# Design review: a minibinder against a Nocardia acyltransferase

The target is a lysophospholipid acyltransferase family protein from Nocardia, and the sequence used may be one domain of it. Its site combines a hydrophobic helical surface, a patch bordered by arginines, and loops that offer backbone hydrogen bonds.

Target sequence: MSEIIYPVALFMVKAGQRVLRLRTRIVDESHLPRAGGAVVASNHVSYLDPFAIALAADKMGRMARFLSTQEHFDHPVYGAAMRRMRHIAVGSSRDGEAYRTATAALDAGELIGVFPEATIARSFTVQRLRTGAARLAAGCGVPLVPVAVWGTQRLWTTRHRELDQRGLPLTVIVGQPMLPTADDDPDYVTIQLRDRMKELLDRAQREYPESGTGQWWQPRHLGGSAPTPAEAVALDAAENAARDRREA

Starting binder, 68 residues: DDDDVDLDALSPEERREYLSMKEFDEDFEEMSMAKMFRLMVRDIREDPGKVGGLARFFAFVFYLIFFA

In silico complex, binder last:
């Protein structure tokens, strides 16, 4: 990650915060280790969640690195620039490349951000987690730090964008680190991680300064109109099937 | 030439490392930031809207953080 590009991008995030007059509340950021590698595992409700996590890490003088696949992107505005930046696909056909990259970064003392749900949770709850975050943290012997992000979905989430609003509250809560070891059952660690993330998200939702009753951005179990977890899974499946037909 | 590893031939530590590597790479493919960026771009294309400039700004910053 470029030592120049990341600070510039973070400055641009802060500028966007200023323009939108966002009320960003970052809680317990001191739970993030001041030094050394850690896996930062967050719920995911918005395309903007990586920015919220980066802001929390920045309060500790840390950079949160999210791994990416090098892919070619066709974009109506940035397409020419992206095509000139040729990407070698980091594919599933190269066993262990993502894991080795993450391990090397953690050994170098970096924070690795992950979203263990592996998608945006349209229910705005903590949905089913995958085990990769737990396995990575345990295998590298680094802390696993649960995080909850809330309110970012109101700005921009799947097919819903309200970037003309000002003053929206956002919350990031950093939980106490977990210390999994190679001897721990990764399924059990993942269950514990989900429970910790749910507790943090419940807190973020209780302390949120605006009522979500009847709102599209509020979970069904809290009186909102967001899809239930089962409905969210069905919506994701339908959207993937439609995408596959268009690309066939 | 065989991508499948015989798990019974590995020591317990080797087996744990192999499974961690395999499971993380599978999870990474599903939680890809590239996928999120493509969804952001799709959402801009399908509804540019009156705040399209801000959406393009945040998509560009997303690209800078994760792919540059």
């Amino acid at each position: 990650m470029s030592e120049i590009i990341y600070p510039v991008a973070l400055f641009m995030v802060k500028a966007g915060q200023r323009v939108l007059r966002l009320r960003t509340r970052i809680v317990d950021e001191s739970h993030l280790p001041r030094a050394g590698g850690a896996v930062v595992a967050s719920n995911h409700v918005s395309y903007l969640d990586p920015f919220a996590i980066a802001l929390a890490a920045d309060k500790m003088g840390r950079m949160a690195r999210f791994l990416s696949t090098q892919e070619h992107f066709d974009h109506p505005v940035y397409g020419a620039a992206m095509r000139r930046m040729r990407h070698i696909a980091v594919g599933s056909s190269r066993d262990g490349e993502a894991y080795r990259t993450a391990t090397a970064a953690l050994d170098a003392g970096e924070l690795i951000g992950v979203f263990p749900e592996a998608t945006i949770a349209r229910s705005f709850t903590v949905q089913r987690l995958r085990t990769g975050a737990a396995r990575l943290a345990a295998g590298c012997g680094v802390p696993l730090v649960p995080v909850a992000v809330w309110g970012t979905q109101r700005l921009w989430t799947t097919r819903h964008r309200e970037l003309d609003q000002r003053g929206l509250p956002l919350t990031v809560i950093v939980g106490q680190p977990m210390l999994p070891t190679a001897d721990d059952d990764p399924d059990y660690v993942t269950i514990q991680l989900r429970d910790r993330m749910k507790e943090l998200l419940d807190r973020a939702q209780r302390e949120y300064p605006e009522s979500g009753t009847g709102q599209w951005w509020q979970p069904r179990h809290l009186g909102g109109s967001a899809p239930t977890p089962a409905e969210a899974v069905a919506l994701d499946a339908a959207e993937n099937a439609a995408r596959d037909r268009r690309e066939a | 030439d065989d991508d499948d590893v015989d798990l019974d031939a590995l020591s317990p530590e080797e087996r744990r490392e192999y499974l961690s590597m395999k499971e993380f790479d599978e999870d990474f493919e599903e939680m890809s930031m590239a996928k999120m960026f493509r969804l952001m771009v799709r959402d801009i294309r399908e509804d540019p809207g009156k705040v399209g400039g801000l959406a393009r700004f945040f998509a560009f910053v997303f690209y800078l953080i994760f792919f540059a």

The binder's first helix lies against target Tyr99, Arg130 and Arg135. Its second crosses target Tyr47 and Trp156, and the following loop meets target Arg161 to Asp164. Its third covers target Ala9, Met12 and Phe51. All structures and binding effects here come from computation, not experiment. Each mutant is made from the incumbent, the best binder so far, and compared with it.

## The first helix and outlying contacts

Modeling suggests that with Ser20 to Gln, Glu23 to Gln and Tyr63 to Ser, the binder retains about the same affinity. Both glutamines rest against target Arg135, while Ser63 gives up the tyrosine's packing with target Phe73, Met82 and Met85. That packing may be dispensable, or its loss offset. The starting design stays.

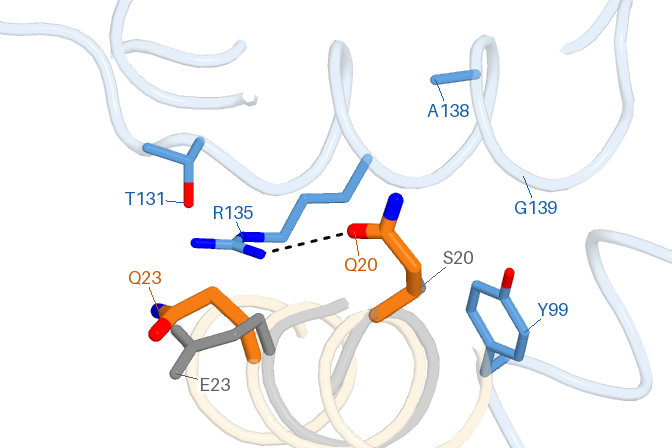
Ser20 to Gln and Glu23 to Gln near target Tyr99 and Arg135, with old side chains gray, new ones orange and target residues blue. Each close-up shows one of several predicted models, with close polar atoms joined by dashes; only those that persist from model to model count as bonds in the text.

Set against the incumbent, the mutant with Ser20 to Glu and Met21 to Tyr is predicted to bind far worse. Both original residues touch target Tyr99, and Met21 also meets target Gly96. A rigid ring may not fit where methionine does, but the mutant cannot be placed reliably, so contacts offer no explanation. Neither edit is kept.

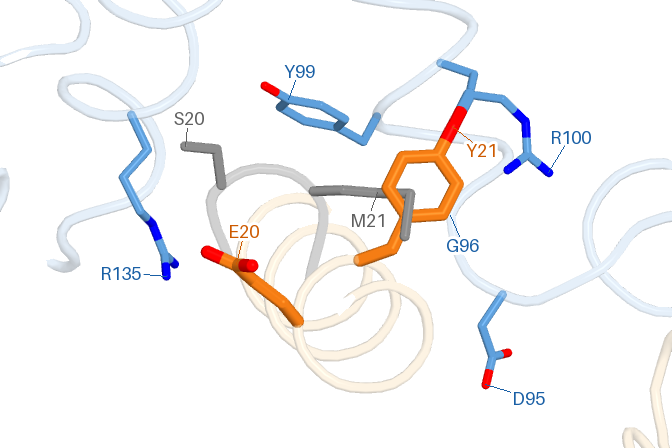
Ser20 to Glu and Met21 to Tyr near target Gly96, Tyr99 and Arg135.

The modeled complex suggests that Glu29 to Leu, Lys50 to Met and Phe60 to Leu together loosen binding. Leu29 finds target Ser93, but Met50 cannot keep the salt bridge to target Asp164, and Leu60 only grazes target Met12. The lost charge pair and thinner packing are both plausible causes. The incumbent stands.

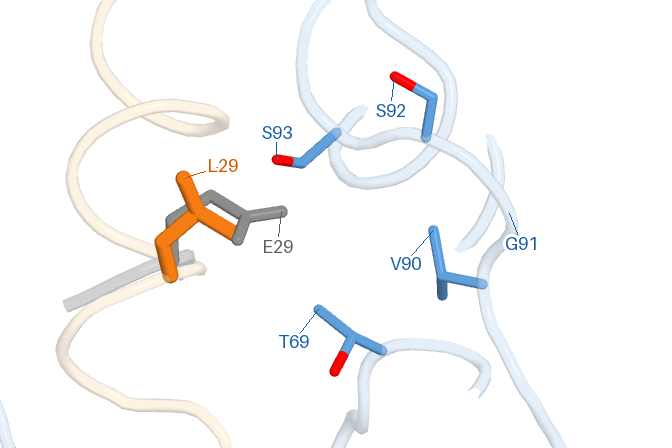
Glu29 to Leu near target Thr69 and Ser93.

## The hydrophobic surface and the Trp156 region

With Ile65 to Met installed, the design is expected to be a superior binder. Isoleucine touches target Ala9 and Phe51; methionine keeps both and extends to target Tyr6, Leu10 and Ala54. Its longer, unbranched chain probably fills this hydrophobic recess more fully. This mutant becomes the incumbent.

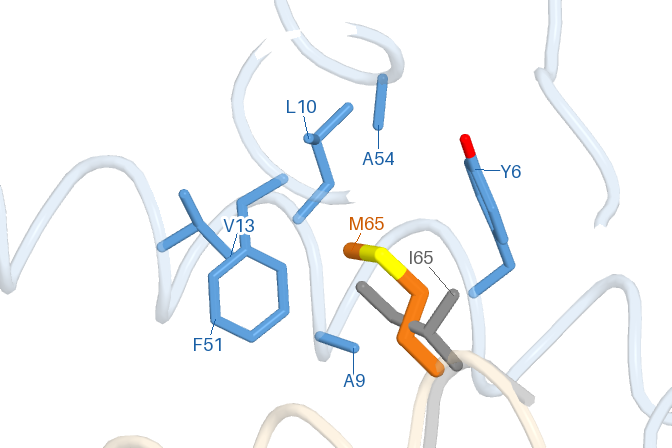
Ile65 to Met among target Tyr6, Ala9, Leu10, Phe51 and Ala54.

Next come Met40 to Tyr and Asp43 to Arg; binding drops sharply, per the model. Tyr40 keeps methionine's partners, target Tyr47 and Trp156, and adds a hydrogen bond to the former's backbone. Arg43 loses the aspartate's hold on target Arg159. Extra bulk, or positive charge beside an arginine-rich loop, could be responsible, and both edits are dropped.

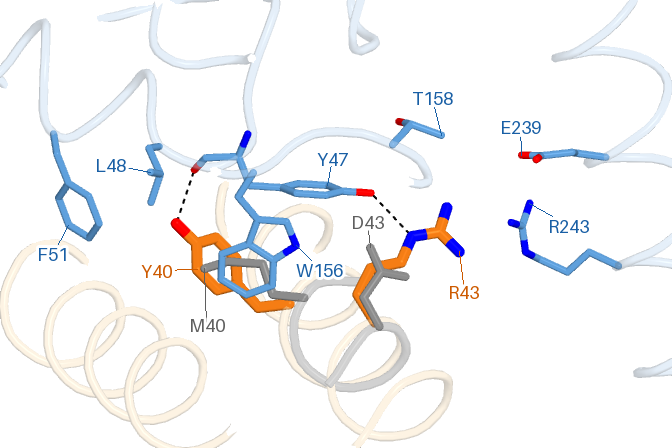
Met40 to Tyr and Asp43 to Arg near target Tyr47 and Trp156.

## The connecting loop and the helix ends

The mutant with Val51 to Asn and Phe67 to Val is computed to bind better than the incumbent. Asn51 still lies against target Leu163 and Asp164, and its amide adds a hydrogen bond to the Leu163 backbone, which valine's side chain cannot make. Val67 only brushes target Ser68 and Phe73, and backbone bonds to target Arg86 and His87 disappear. The new hydrogen bond may explain the gain, although neither edit is isolated. Both carry forward.

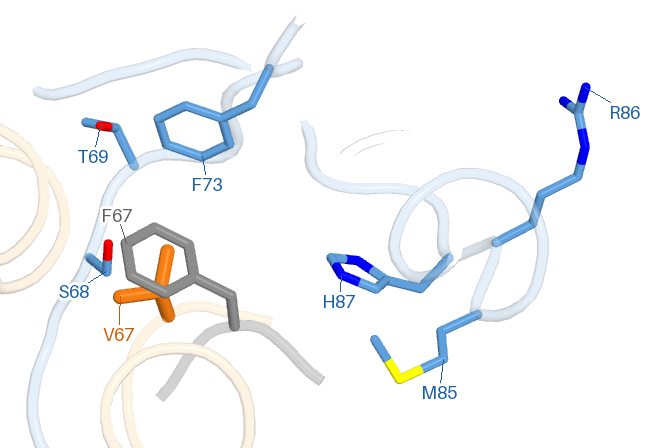
Phe67 to Val near target Ser68, Phe73, Arg86 and His87.

In the modeled complex, Glu30 to Gly with Met65 to Gln leaves binding essentially unchanged. Glu30 has little contact to lose in this incumbent. Gln65 still reaches target Tyr6 and Ala9 but leaves Leu10 and Phe51, suggesting that a long, unbranched polar chain can also serve. The incumbent keeps Glu30 and Met65.

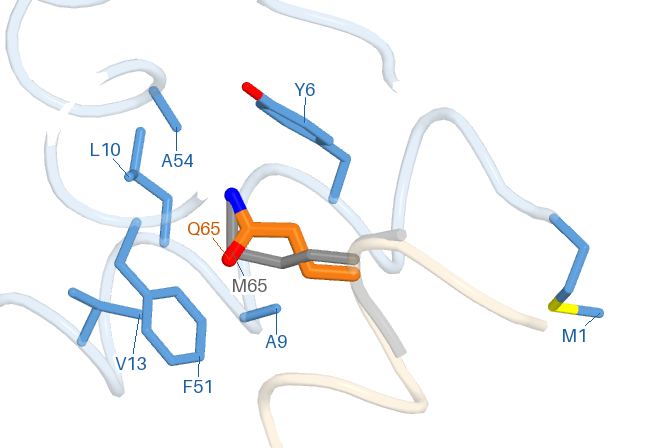
Met65 to Gln near target Tyr6, Ala9, Leu10 and Phe51.

With Asp43 to Glu, Asn51 to Tyr and Phe62 to Asn installed, the design is predicted to be an inferior binder. Glu43 trades a salt bridge with target Arg161 for hydrogen bonds to target Tyr47 and Arg159. Tyr51 loses the bond to the target Leu163 backbone, and the smaller, polar Asn62 leaves target Pro50. Any of these could contribute, and none is kept.

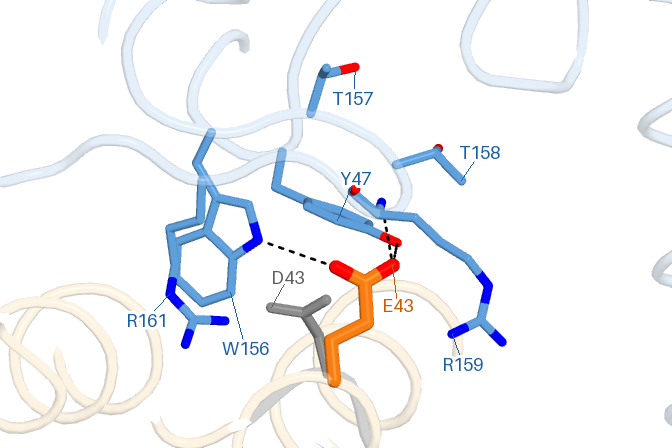
Asp43 to Glu near target Tyr47, Trp156, Arg159 and Arg161.

## Packing along the first and third helices

Phe28 to Gly is tried with Val67 to Ser; modeled binding falls steeply. Phe28 sits against target Leu67, Ser68, Thr69 and Ala98, whereas neither new residue holds a lasting contact. The binder shifts, and its Met33 loses a backbone hydrogen bond to target Leu67. Glycine may both leave a gap and destabilize the helix. The mutant is set aside.

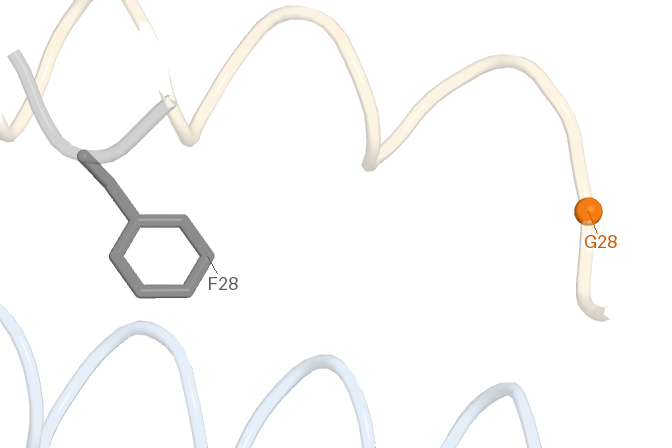
Phe28 to Gly, with the old binder laid onto the new pose and no target residue near enough to draw.

Modeling suggests that affinity is roughly retained with Asp27 to Leu and Asp43 to Pro. Leu27 exchanges a salt bridge to target Arg130 for broader packing that takes in target Val114, Pro116 and Ala118. Pro43 gives up the bonds to target Trp156 and Arg161. A gain may be cancelling a loss, and the incumbent remains.

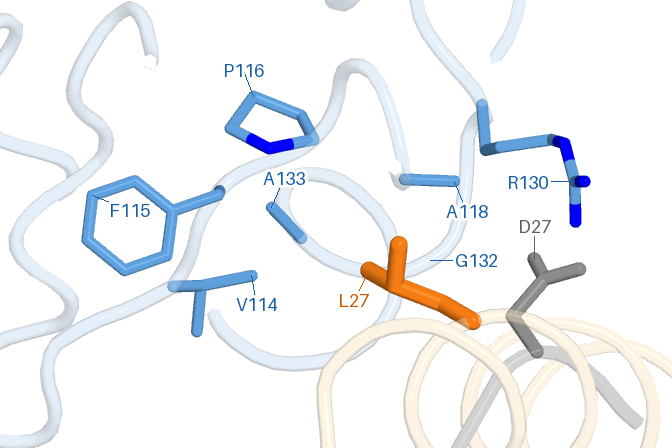
Asp27 to Leu among target Val114, Pro116, Ala118 and Arg130.

Compared with the incumbent, the Phe58 to Ile mutant is judged about equivalent in predicted binding. Isoleucine leaves target Gly16, Leu20, Leu48 and Phe51, but keeps Leu163 and gains Trp156. A smaller hydrophobic side chain apparently suffices, though Phe58 stays.

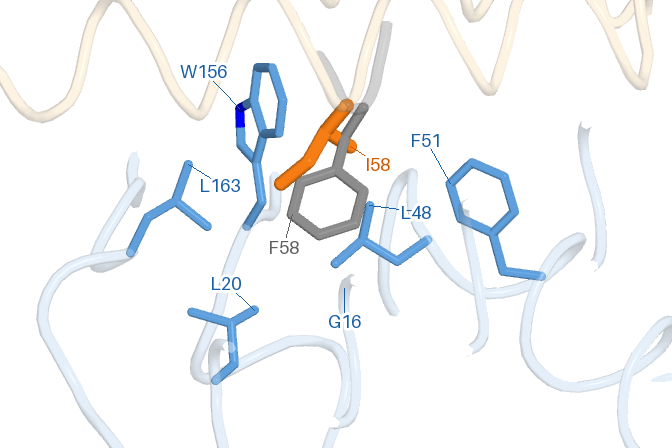
Phe58 to Ile near target Leu20, Phe51, Trp156 and Leu163.

The modeled complex suggests that Val67 to Thr makes no real difference to binding. Valine skims target Ser68 and Phe73, and the similarly shaped threonine skims only Ser68. With so little contact, the added hydroxyl probably has little to gain or lose. Val67 is retained.

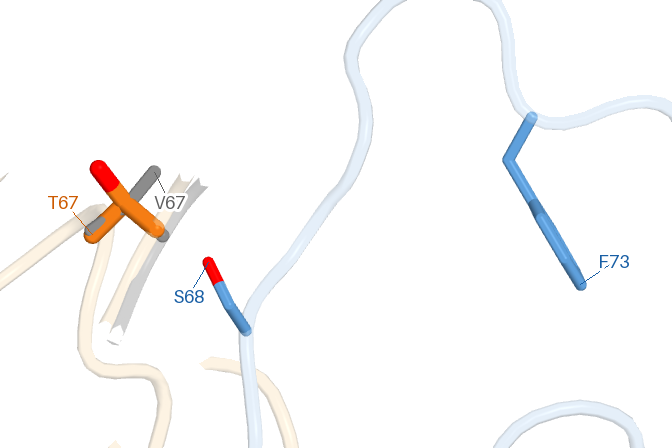
Val67 to Thr beside target Ser68 and Phe73.

## The charged edges of the site

With Ser20 to Asp, Phe28 to Gln and Glu29 to Lys installed, the binder is expected to bind better. Asp20 keeps serine's contacts and adds a salt bridge to target Arg135, while binder Arg16 gains contacts with target Asp184 and Pro186. Gln28 still meets target Leu67 and Ala98, so a ring seems unnecessary there. Lys29 loses a hydrogen bond to target Ser93 and scarcely reaches target Glu71. The new charge pair is a plausible contributor, but the credit belongs to the set, which forms the new incumbent.

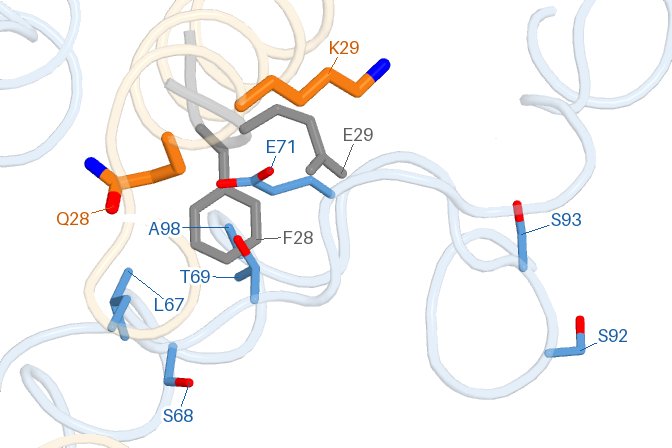
Phe28 to Gln and Glu29 to Lys near target Leu67, Glu71, Ser93 and Ala98.

Lys35 to His, Lys50 to Arg and Val67 to Gln are tried together; binding drops, per the model. His35 removes a positive charge near target Arg243, and Gln67 hydrogen-bonds to target Ser68. However, Arg50 loses the salt bridge to target Glu162, and binder Arg16 lets go of target Asp184 and Pro186. These losses may outweigh the gains, and the incumbent holds.

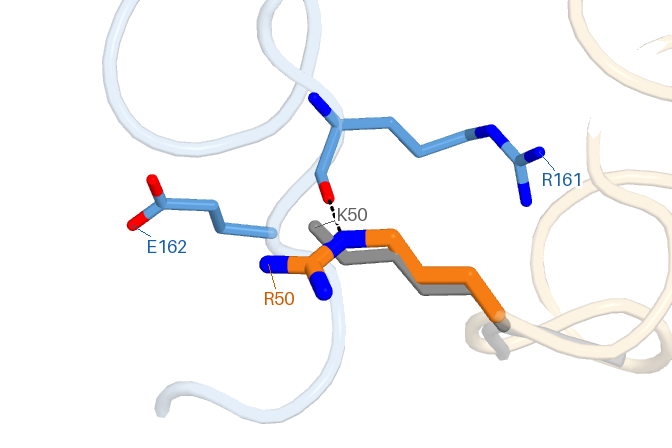
Lys50 to Arg beside target Arg161 and Glu162.

Modeling suggests that with Glu17 to Gln, Asp20 to Pro and Ser32 to Ala, the binder loses affinity. Positions 17 and 32 make little or no contact before or after. Pro20 forfeits the salt bridge to target Arg135 and may distort its helix, which makes it the likeliest cause, though it is not tested alone. The edits are discarded.

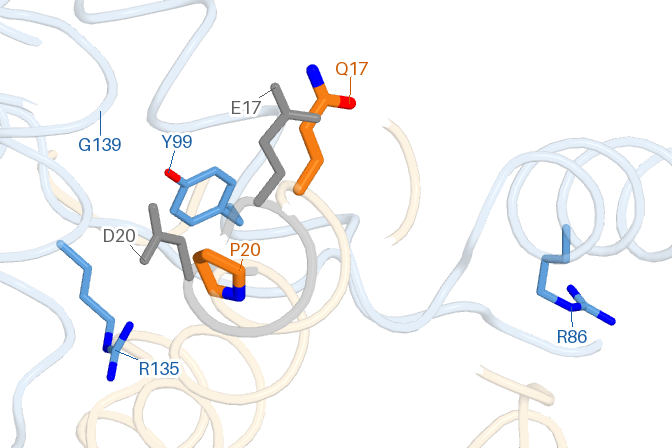
Glu17 to Gln and Asp20 to Pro near target Tyr99 and Arg135.

The Glu30 to Tyr mutant is computed to bind about as well as the incumbent. Tyrosine still lies along target Arg130 but cannot form glutamate's salt bridge. That bridge seems to add little, perhaps because binder Asp27 pairs with the same arginine. Glu30 stays.

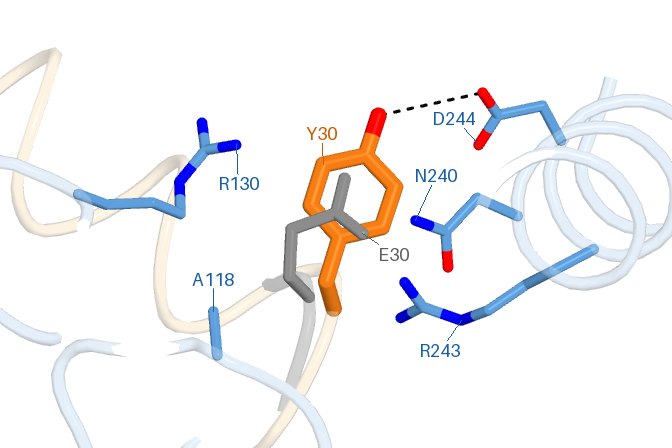
Glu30 to Tyr near target Ala118 and Arg130.

## The whole interface

The best design overall carries Ser20 to Asp, Phe28 to Gln, Glu29 to Lys, Val51 to Asn, Ile65 to Met and Phe67 to Val. It is predicted to bind far better than the start, and its interface is modeled with confidence.

Final binder: DDDDVDLDALSPEERREYLDMKEFDEDQKEMSMAKMFRLMVRDIREDPGKNGGLARFFAFVFYLMFVA

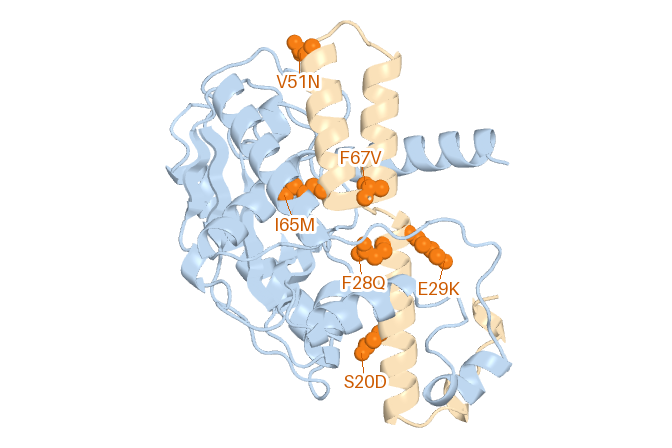
The final complex, with the target pale blue, the binder pale orange and side chains that differ from the start as orange spheres.

On the binder's third helix, the predictions favor a long, unbranched side chain at 65 that reaches target Tyr6; methionine there is the only gain traced to a single edit. Hydrophobic residues at 58, 61, 62 and 66 cover the surrounding surface, while valine or threonine suffices at 67.

On the first helix, they favor aspartate at 20, facing target Arg135, and enough side chain at 28 to reach target Leu67 and Ala98. In the loop, they favor lysine at 50 for the target's nearby acidic residues and asparagine at 51 for the target Leu163 backbone. These preferences all rest on combined edits. Binder Phe24, Asp25 and Met33 make extensive modeled contacts but are never varied, whereas position 30 tolerates very different residues.

The predictions argue against proline at 20, glycine at 28 and replacing Lys50, and strongly against pairing Glu20 with Tyr21 or Tyr40 with Arg43 in the binder. These warnings also come from combined edits, so the cost of each residue alone remains uncertain.